# Fitting a nanobody to an acetyltransferase strand

An isoleucine sat at the heart of this site, offering its backbone for hydrogen bonds and its side chain to a hydrophobic patch. It lay on a strand of the target, an N-acetyltransferase domain-containing protein from the Microgenomates group.

Target sequence: MTSFESFKKQILDLLGELITEVNIKSKQPAKTSKGRKEQEKRFDELMKRADVQIFVAEEENRLLGVADLFILPLIRRGYYQGYLEDLVVTAGMRGKGIGSKLLSAIKTYCKDHNISVMKLNSGVYFPEAHRCYEKHGGVFTEKLFRFDL

Starting nanobody: QVQLQESGGGLVQAGGSLRLSCAASEHNFYNFLMGWFRQAPGKEREFVAAIDRVDGSTYYADSVKGRFTISRDNAKRTQYLQMSSLKPEDTAVYYCAASLSISNSVPPSEFDYWGQGTQVTVSS

Predicted complex (target, then binder):
């Protein structure tokens, strides 16, 4: 198995771990996620984009965390905005600074690529993640509205 | 995936200097650690130097400390190895390498991508 095939499998496993925890805590219907085959298709599509950057934390071939940053051009200001879709650290490795290292890497990437603002929405299900964002200068500024279509 | 291309190798007299460059192609995974390894004929590939792209921390093999300096230009996706006070023992093929993950360890197994190598020859 190539390093990239191993990473793909482990990223999807980490995201599945997160989905399971969210469903249990939120008591929302379990039908909100597509199956593994569709997730693999979305991953393959993502890897063809020029406006996505993936950040992984790995130790001895084991992924401990993952984040994905989407890059949005904003016409009105002439700059790029980053949107952090996922930031996940595997259970059992939380509280060890992995989330902070991933967030620091994302901020460094943004500075190096003239991305003036990075935003994220809810999808962070642990108070530790909120503290991590705040420690790195994150502030709450906006409400998120969801339309189920 | 990442493609790494070394340049700057060549022949130099002992005591001299060379600067190696390594350019990385664009790709979807962020490279946390970039580094250099070298391999002399009949020997195993050995670590030379590495730099963390996030915090700028540098790591050196004992054999090169004080003589070699690694640096980066993240905007150009390029890293540099400034080699000074070169010795015949520094003669080797030098390989650029990159890691996709955060790690404080520098064994070859921690690096996911490798360049093709550039020859450095230090004459007596």
């Amino acid at each position: 198995m190539t390093s990239f095939e191993s990473f793909k499998k482990q990223i999807l496993d980490l995201l599945g771990e997160l989905i399971t925890e969210v469903n249990i805590k939120s008591k929302q219907p379990a039908k909100t996620s597509k199956g593994r085959k569709e997730q693999e298709k979305r991953f393959d599509e993502l890897m063809k984009r020029a406006d996505v950057q993936i950040f992984v934390a790995e130790e001895e071939n084991r992924l401990l965390g993952v984040a994905d940053l989407f890059i949005l051009p904003l016409i009105r200001r002439g700059y790029y905005q980053g949107y952090l879709e996922d930031l996940v650290v595997t259970a059992g490795m939380r509280g060890k600074g992995i989330g902070s290292k991933l967030l620091s890497a994302i901020k460094t990437y943004c500075k190096d690529h003239n991305i003036s603002v990075m935003k994220l929405n809810s999808g962070v299900y642990f108070p530790e993640a909120h503290r991590c964002y705040e420690k790195h200068g994150g502030v709450f500024t906006e409400k998120l509205f969801r339309f189920d279509l | 995936q990442v493609q790494l291309q070394e340049s700057g190798g060549g022949l130099v007299q002992a005591g001299g200097s060379l600067r190696l460059s390594c350019a990385a192609s664009e790709h979807n995974f962020y490279n946390f650690l970039m580094g250099w390894f070298r391999q002399a004929p009949g020997k195993e590939r050995e670590f030379v130097a590495a730099i963390d792209r996030v915090d700028g921390s540098t790591y050196y093999a004992d054999s090169v400390k004080g003589r070699f300096t690694i640096s980066r230009d993240n905007a150009k996706r390029t890293q540099y190895l400034q080699m000074s006070s070169l010795k015949p023992e520094d003669t080797a093929v030098y390989y650029c390498a990159a890691s996709l993950s955060i790690s404080n360890s520098v064994p070859p197994s921690e690096f996911d991508y490798w360049g093709q190598g550039t020859q450095v020859t230090v004459s007596s």

All structures and changes in binding were computed, not measured at the bench. Residues are numbered sequentially along each chain, without an antibody numbering scheme.

## CDR1 along the strand

Round 1 changed the binder's asparagine 28 to threonine, phenylalanine 29 to isoleucine and tyrosine 30 to phenylalanine, and predicted affinity fell. Originally, Asn28 hydrogen-bonded to the backbone of target Arg49 and Val52, Phe29 nestled among target Phe4, Phe7, Ile11, Met47, Ile54 and Val56, and Tyr30 paired backbones with target Ile54. The variant could not be placed reliably, but its branched replacements at 28 and 29 may have fitted poorly.

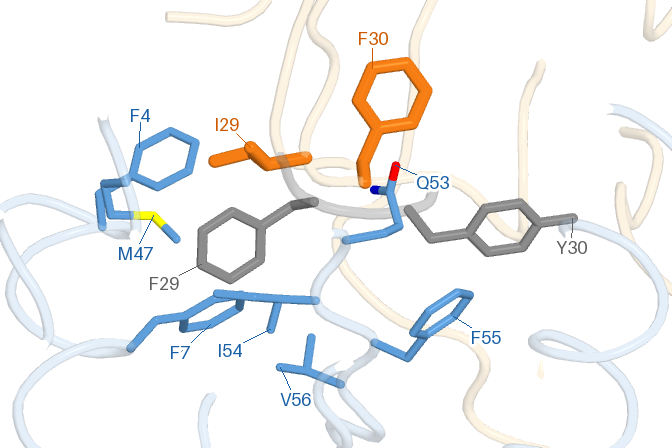
Phenylalanine 29 to isoleucine and tyrosine 30 to phenylalanine, overlaid on the earlier pose, with old side chains gray, new ones orange and target residues, including Met47 and Ile54, blue. Throughout, dashed lines are the polar contacts of just the one model drawn; the discussion ignores those that don't recur across predictions.

Round 2 combined tyrosine 30 to arginine, phenylalanine 32 to tyrosine and serine 101 to proline, which the calculation disfavored. Tyr30 had rested against target Phe55, Ala105 and Tyr109, and Phe32 against Val56 and Ala105. More polar replacements plausibly suited this oily surface less, although no dependable pose emerged.

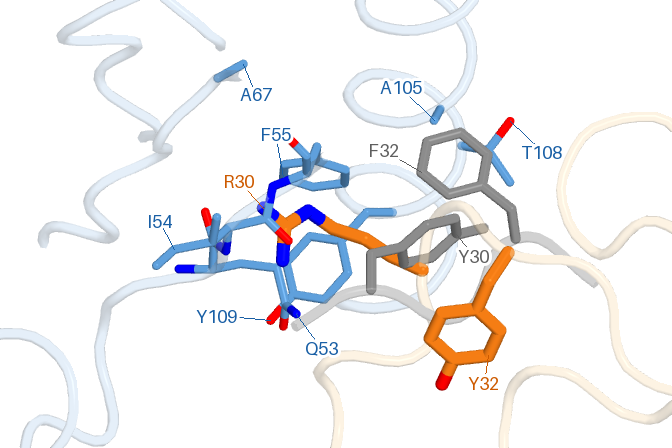
Tyrosine 30 to arginine and phenylalanine 32 to tyrosine, overlaid on the earlier pose near target Phe55, Ala105 and Tyr109.

## The helix face and the surroundings of target Glu58

In round 3, valine 54 to tyrosine alone was predicted to impair binding. This CDR2 valine had touched Ser104 and Ala105 on a target helix. The tyrosine's position was uncertain, but its ring was probably too bulky for so close an approach.

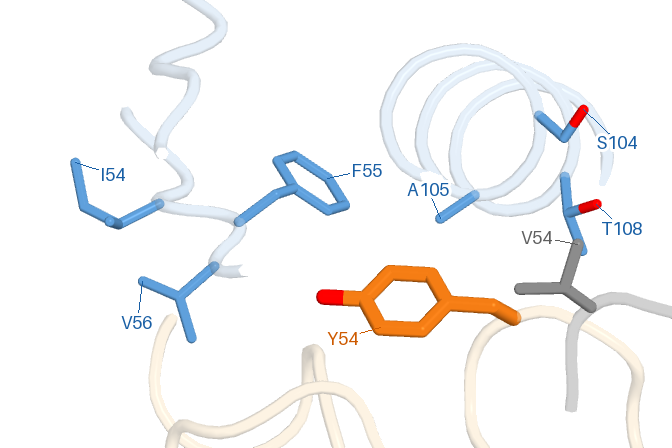
Valine 54 to tyrosine beside target Ser104, Ala105 and Thr108.

Round 4 changed serine 101 to phenylalanine and isoleucine 102 to glutamate in CDR3, lowering predicted affinity. Ser101 had hydrogen-bonded to the backbone of target Glu58, while Ile102 lay against target Ala57 and Lys101. Burying a charge there could be costly, though the variant gave no trustworthy structure to check.

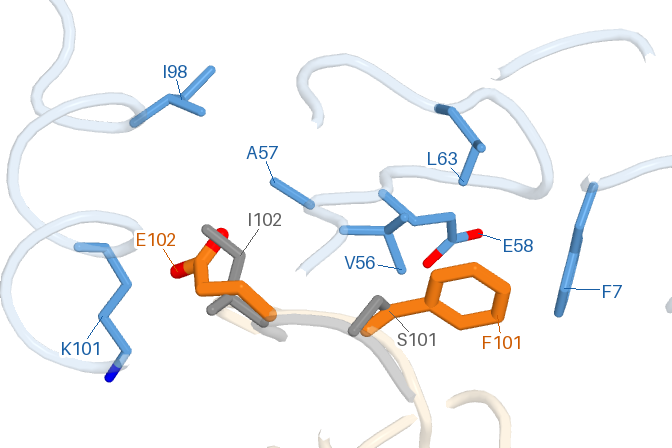
Serine 101 to phenylalanine and isoleucine 102 to glutamate near target Ala57, Glu58 and Lys101.

Round 5 brought tyrosine 30 to phenylalanine, leucine 100 to histidine and aspartate 112 to histidine, and the calculation favored them. Phe30 kept the tyrosine's contacts, and His100 still touched target Phe7. Binder residue 112, previously just grazing target Ser3, now hydrogen-bonded to target Glu58, a better partner for histidine than for another acid. Binder Arg53 gained a salt bridge to target Asp112, while Ser101 lost its bond to the Glu58 backbone. No single edit could be credited, and all three entered the running best.

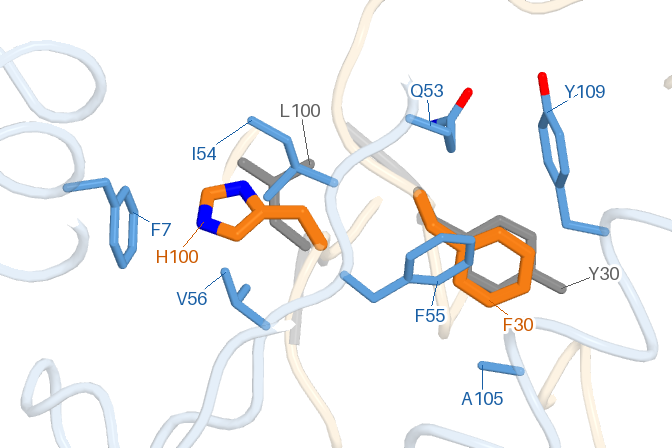
Tyrosine 30 to phenylalanine and leucine 100 to histidine with target Phe7, Phe55 and Tyr109.

With proline 107 to serine in round 6, predicted affinity rose, and the edit was kept. Neither residue touched the target steadily, and binder Ser101 lost its remaining hydrogen bond and packing with target Glu58. The contacts did not explain the gain.

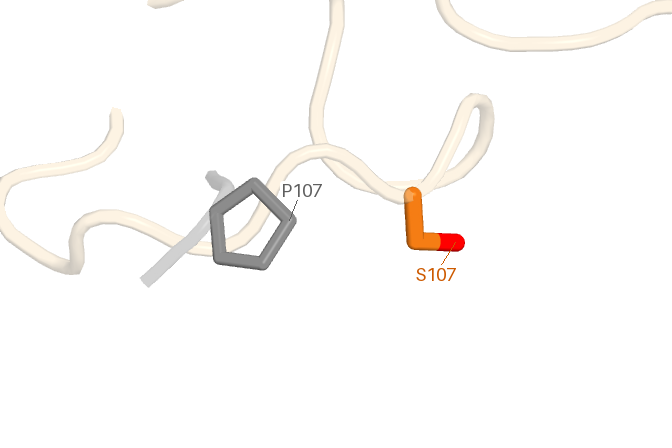
Proline 107 to serine, with the old binder overlaid on the new pose and no target residue close enough to draw.

Round 7 paired valine 54 to proline with isoleucine 102 to lysine, and predicted affinity fell sharply. Ile102 had contacted target Ala57 and Lys101 and paired backbones with Glu58. No reliable pose was found. The new lysine may have repelled target Lys101, or proline may have distorted CDR2.

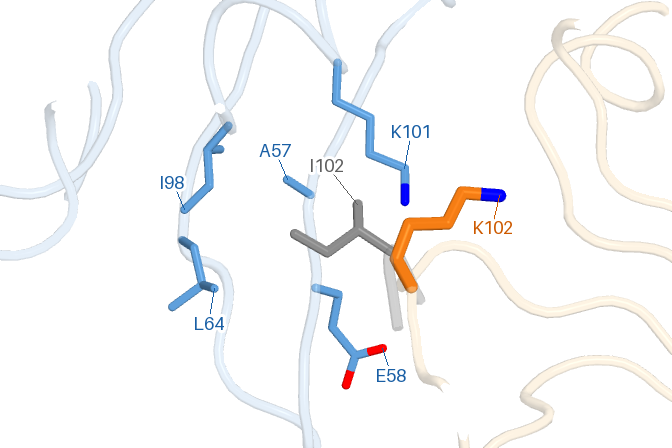
Isoleucine 102 to lysine, overlaid on the earlier pose near target Ala57, Leu64, Ile98 and Lys101.

Round 8 changed phenylalanine 30 to tyrosine, valine 54 to phenylalanine and histidine 100 to serine, a set the calculation strongly disfavored. Its binding geometry was unresolved. Serine was probably too small to cover target Phe7 and Val56 as His100 had, and a ring at binder position 54 may again have crowded the helix.

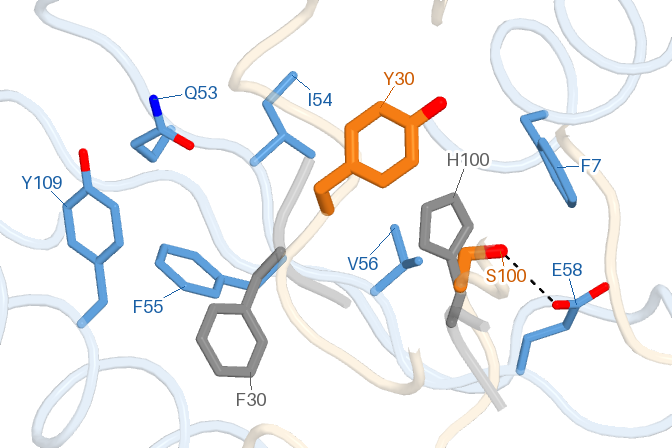
Phenylalanine 30 to tyrosine and histidine 100 to serine near target Phe7, Phe55 and Val56.

In round 9, asparagine 31 to proline and glutamate 110 to aspartate were predicted to improve binding greatly, and both were carried forward. Neither new residue made steady target contact. Glu110 had sat near target Glu58, so shortening it may have eased repulsion, while proline may have stiffened CDR1. Their contributions could not be separated. Binder Gln1, Phe30 and Phe32 gained contacts with target Phe4, Thr108 and Val56, respectively, and Ile102 stopped packing against target Lys101.

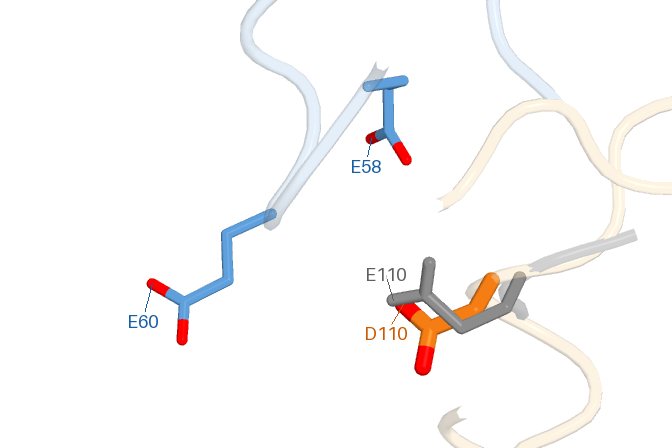
Glutamate 110 to aspartate near target Glu58 and Glu60.

## The hydrophobic patch around target Met47

Round 10 introduced phenylalanine 29 to arginine, aspartate 52 to tyrosine and serine 103 to threonine, and predicted affinity dropped steeply. The complex could not be modelled with confidence. Arginine brought charge to a position facing target Phe4, Ile11, Met47 and Ile54, and tyrosine removed the acid that had formed a salt bridge with target Lys101. Either could have contributed.

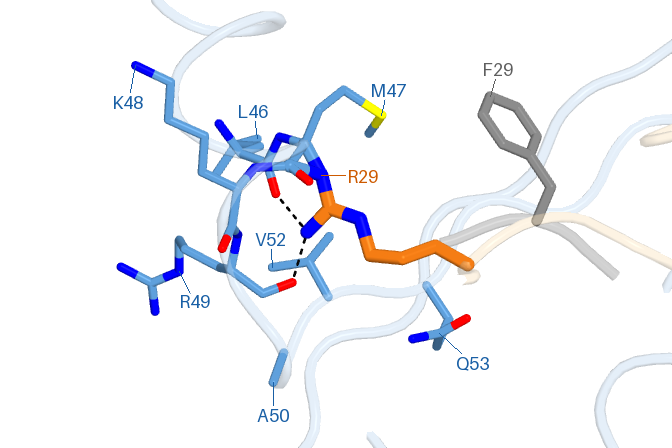
Phenylalanine 29 to arginine near target Leu46, Met47 and Val52.

Round 11, phenylalanine 29 to tyrosine with valine 54 to isoleucine, left predicted affinity about the same. Tyr29 stayed in the patch, touching target Phe7 in place of Phe4, and the isoleucine kept valine's contacts with target Lys101, Ser104 and Ala105. These conservative edits seemed tolerated together, but the running best stayed unchanged.

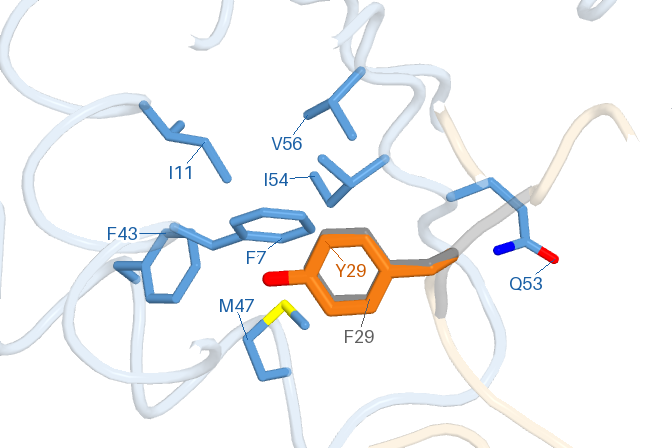
Phenylalanine 29 to tyrosine among target Phe7, Ile11, Met47 and Ile54.

Round 12 changed asparagine 28 to leucine, phenylalanine 29 to lysine and serine 103 to threonine, and was disfavored by the calculation. Lacking an amide side chain, Leu28 lost the hydrogen bonds to target Arg49 and Val52 and made no steady contact. Lys29 reached target Phe4 and Met47 but no longer Ile11 or Ile54. Binder Phe30 also lost its backbone pairing with target Ile54, suggesting that CDR1 had loosened from the strand.

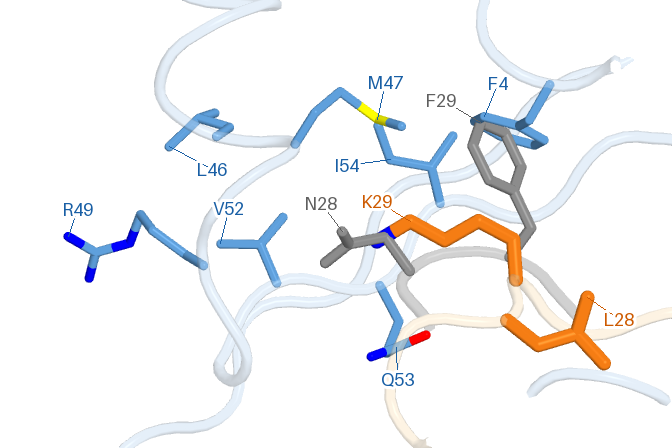
Asparagine 28 to leucine and phenylalanine 29 to lysine near target Phe4, Met47 and Val52.

## CDR3 and CDR1 around target Val56 and Ala57

In round 13, isoleucine 102 to asparagine and tyrosine 113 to phenylalanine were predicted to impair binding severely. Ile102 had tucked against target Ala57, Leu64 and Ile98, whereas Tyr113 only brushed target Phe7. Putting a polar group in that hydrophobic recess was the likelier cause, though the variant had no convincing placement.

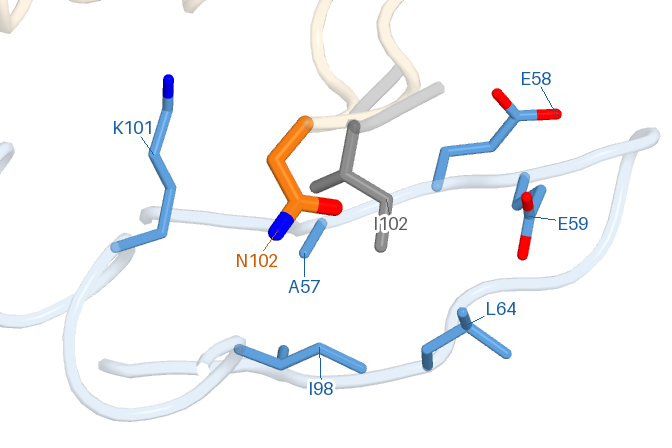
Isoleucine 102 to asparagine, overlaid on the earlier pose beside target Ala57, Leu64 and Ile98.

Round 14 combined valine 54 to glycine with histidine 100 to phenylalanine, and predicted affinity fell far below the running best. Phe100 preserved histidine's contacts with target Phe7, Val56 and Glu58. Glycine made a backbone hydrogen bond to target Thr108 but gave up valine's packing against the helix, and binder Phe30 lost touch with Thr108. This pointed toward the missing valine without isolating it.

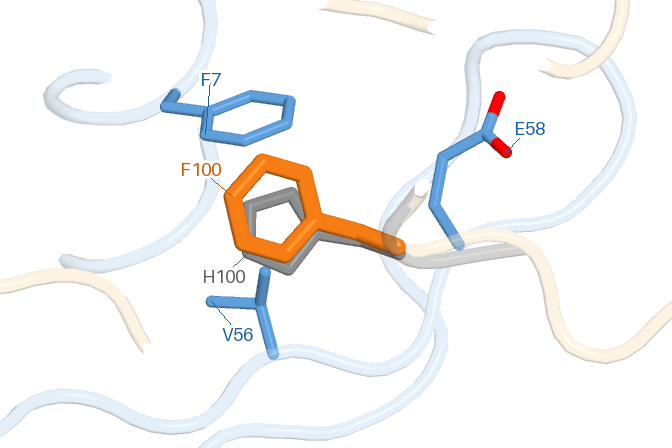
Histidine 100 to phenylalanine with target Phe7, Val56 and Glu58.

Histidine 100 to lysine, alone in round 15, was strongly disfavored by the calculation. Lysine still touched target Phe7 but lost Val56 and the backbone pairing with Glu58. New polar contacts elsewhere did not compensate. Fitting against the strand apparently mattered more than placing a positive charge near that glutamate.

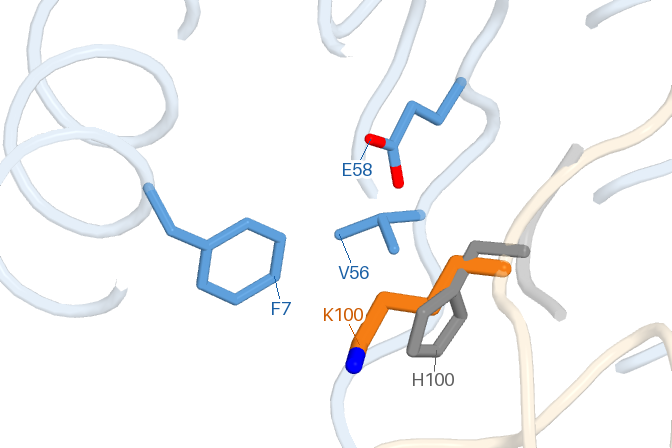
Histidine 100 to lysine with target Phe7, Val56 and Glu58.

Round 16 changed phenylalanine 32 to tyrosine and histidine 112 to glutamine, producing a large fall in predicted affinity. Tyr32 gained a hydrogen bond to the backbone of target Val56 but lost contact with Ala57. Gln112 merely grazed target Glu58, where histidine had leaned on both Glu58 and Phe7. The added bond seemingly could not repay the lost packing.

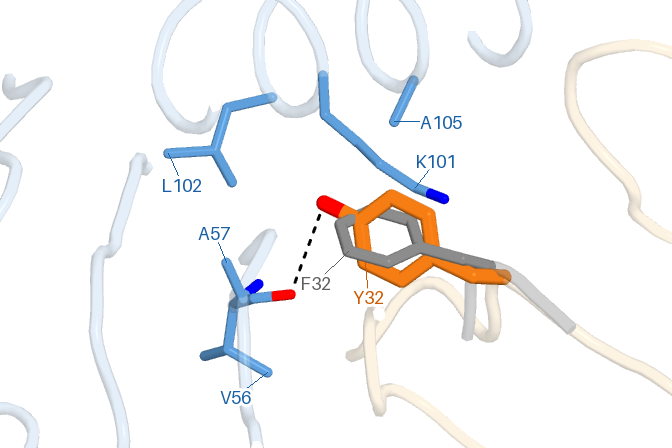
Phenylalanine 32 to tyrosine among target Val56, Ala57, Lys101 and Ala105.

## The whole interface

The overall best came from round 9 and carried Phe30, Pro31, His100, Ser107, Asp110 and His112. Its predicted binding was far better than the starting design's, with moderate confidence in the modelled interface.

Final nanobody: QVQLQESGGGLVQAGGSLRLSCAASEHNFFPFLMGWFRQAPGKEREFVAAIDRVDGSTYYADSVKGRFTISRDNAKRTQYLQMSSLKPEDTAVYYCAASHSISNSVSPSDFHYWGQGTQVTVSS

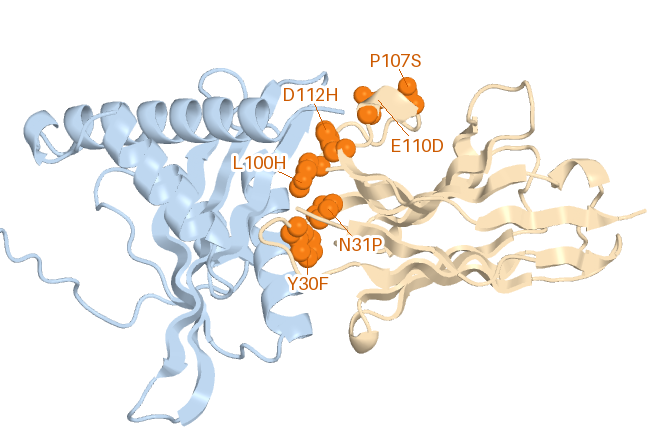
The final complex, with the target pale blue, the binder pale orange and side chains that differ from the start as orange spheres.

The predictions favored a binder that paired backbones with the target strand, through positions 28 and 30 at Ile54 and positions 100 and 102 at Glu58, and covered the hydrophobic surfaces alongside. In CDR1, that meant a hydrogen-bonding asparagine at 28 and aromatic rings at 29, 30 and 32. In CDR2, it meant an acid at 52 facing target Lys101 and a compact, branched hydrophobic residue at 54. In CDR3, the preferred set was histidine at 100 and 112 and isoleucine at 102. Away from direct contact, Ser107 and the pair Pro31 and Asp110 were also favored.

The clearest predicted liabilities, each tested alone, were tyrosine at binder position 54 and lysine at 100. Combined edits also argued against charge at 29 or 30, polar residues at 102, glycine at 54, and giving up close packing for an extra hydrogen bond.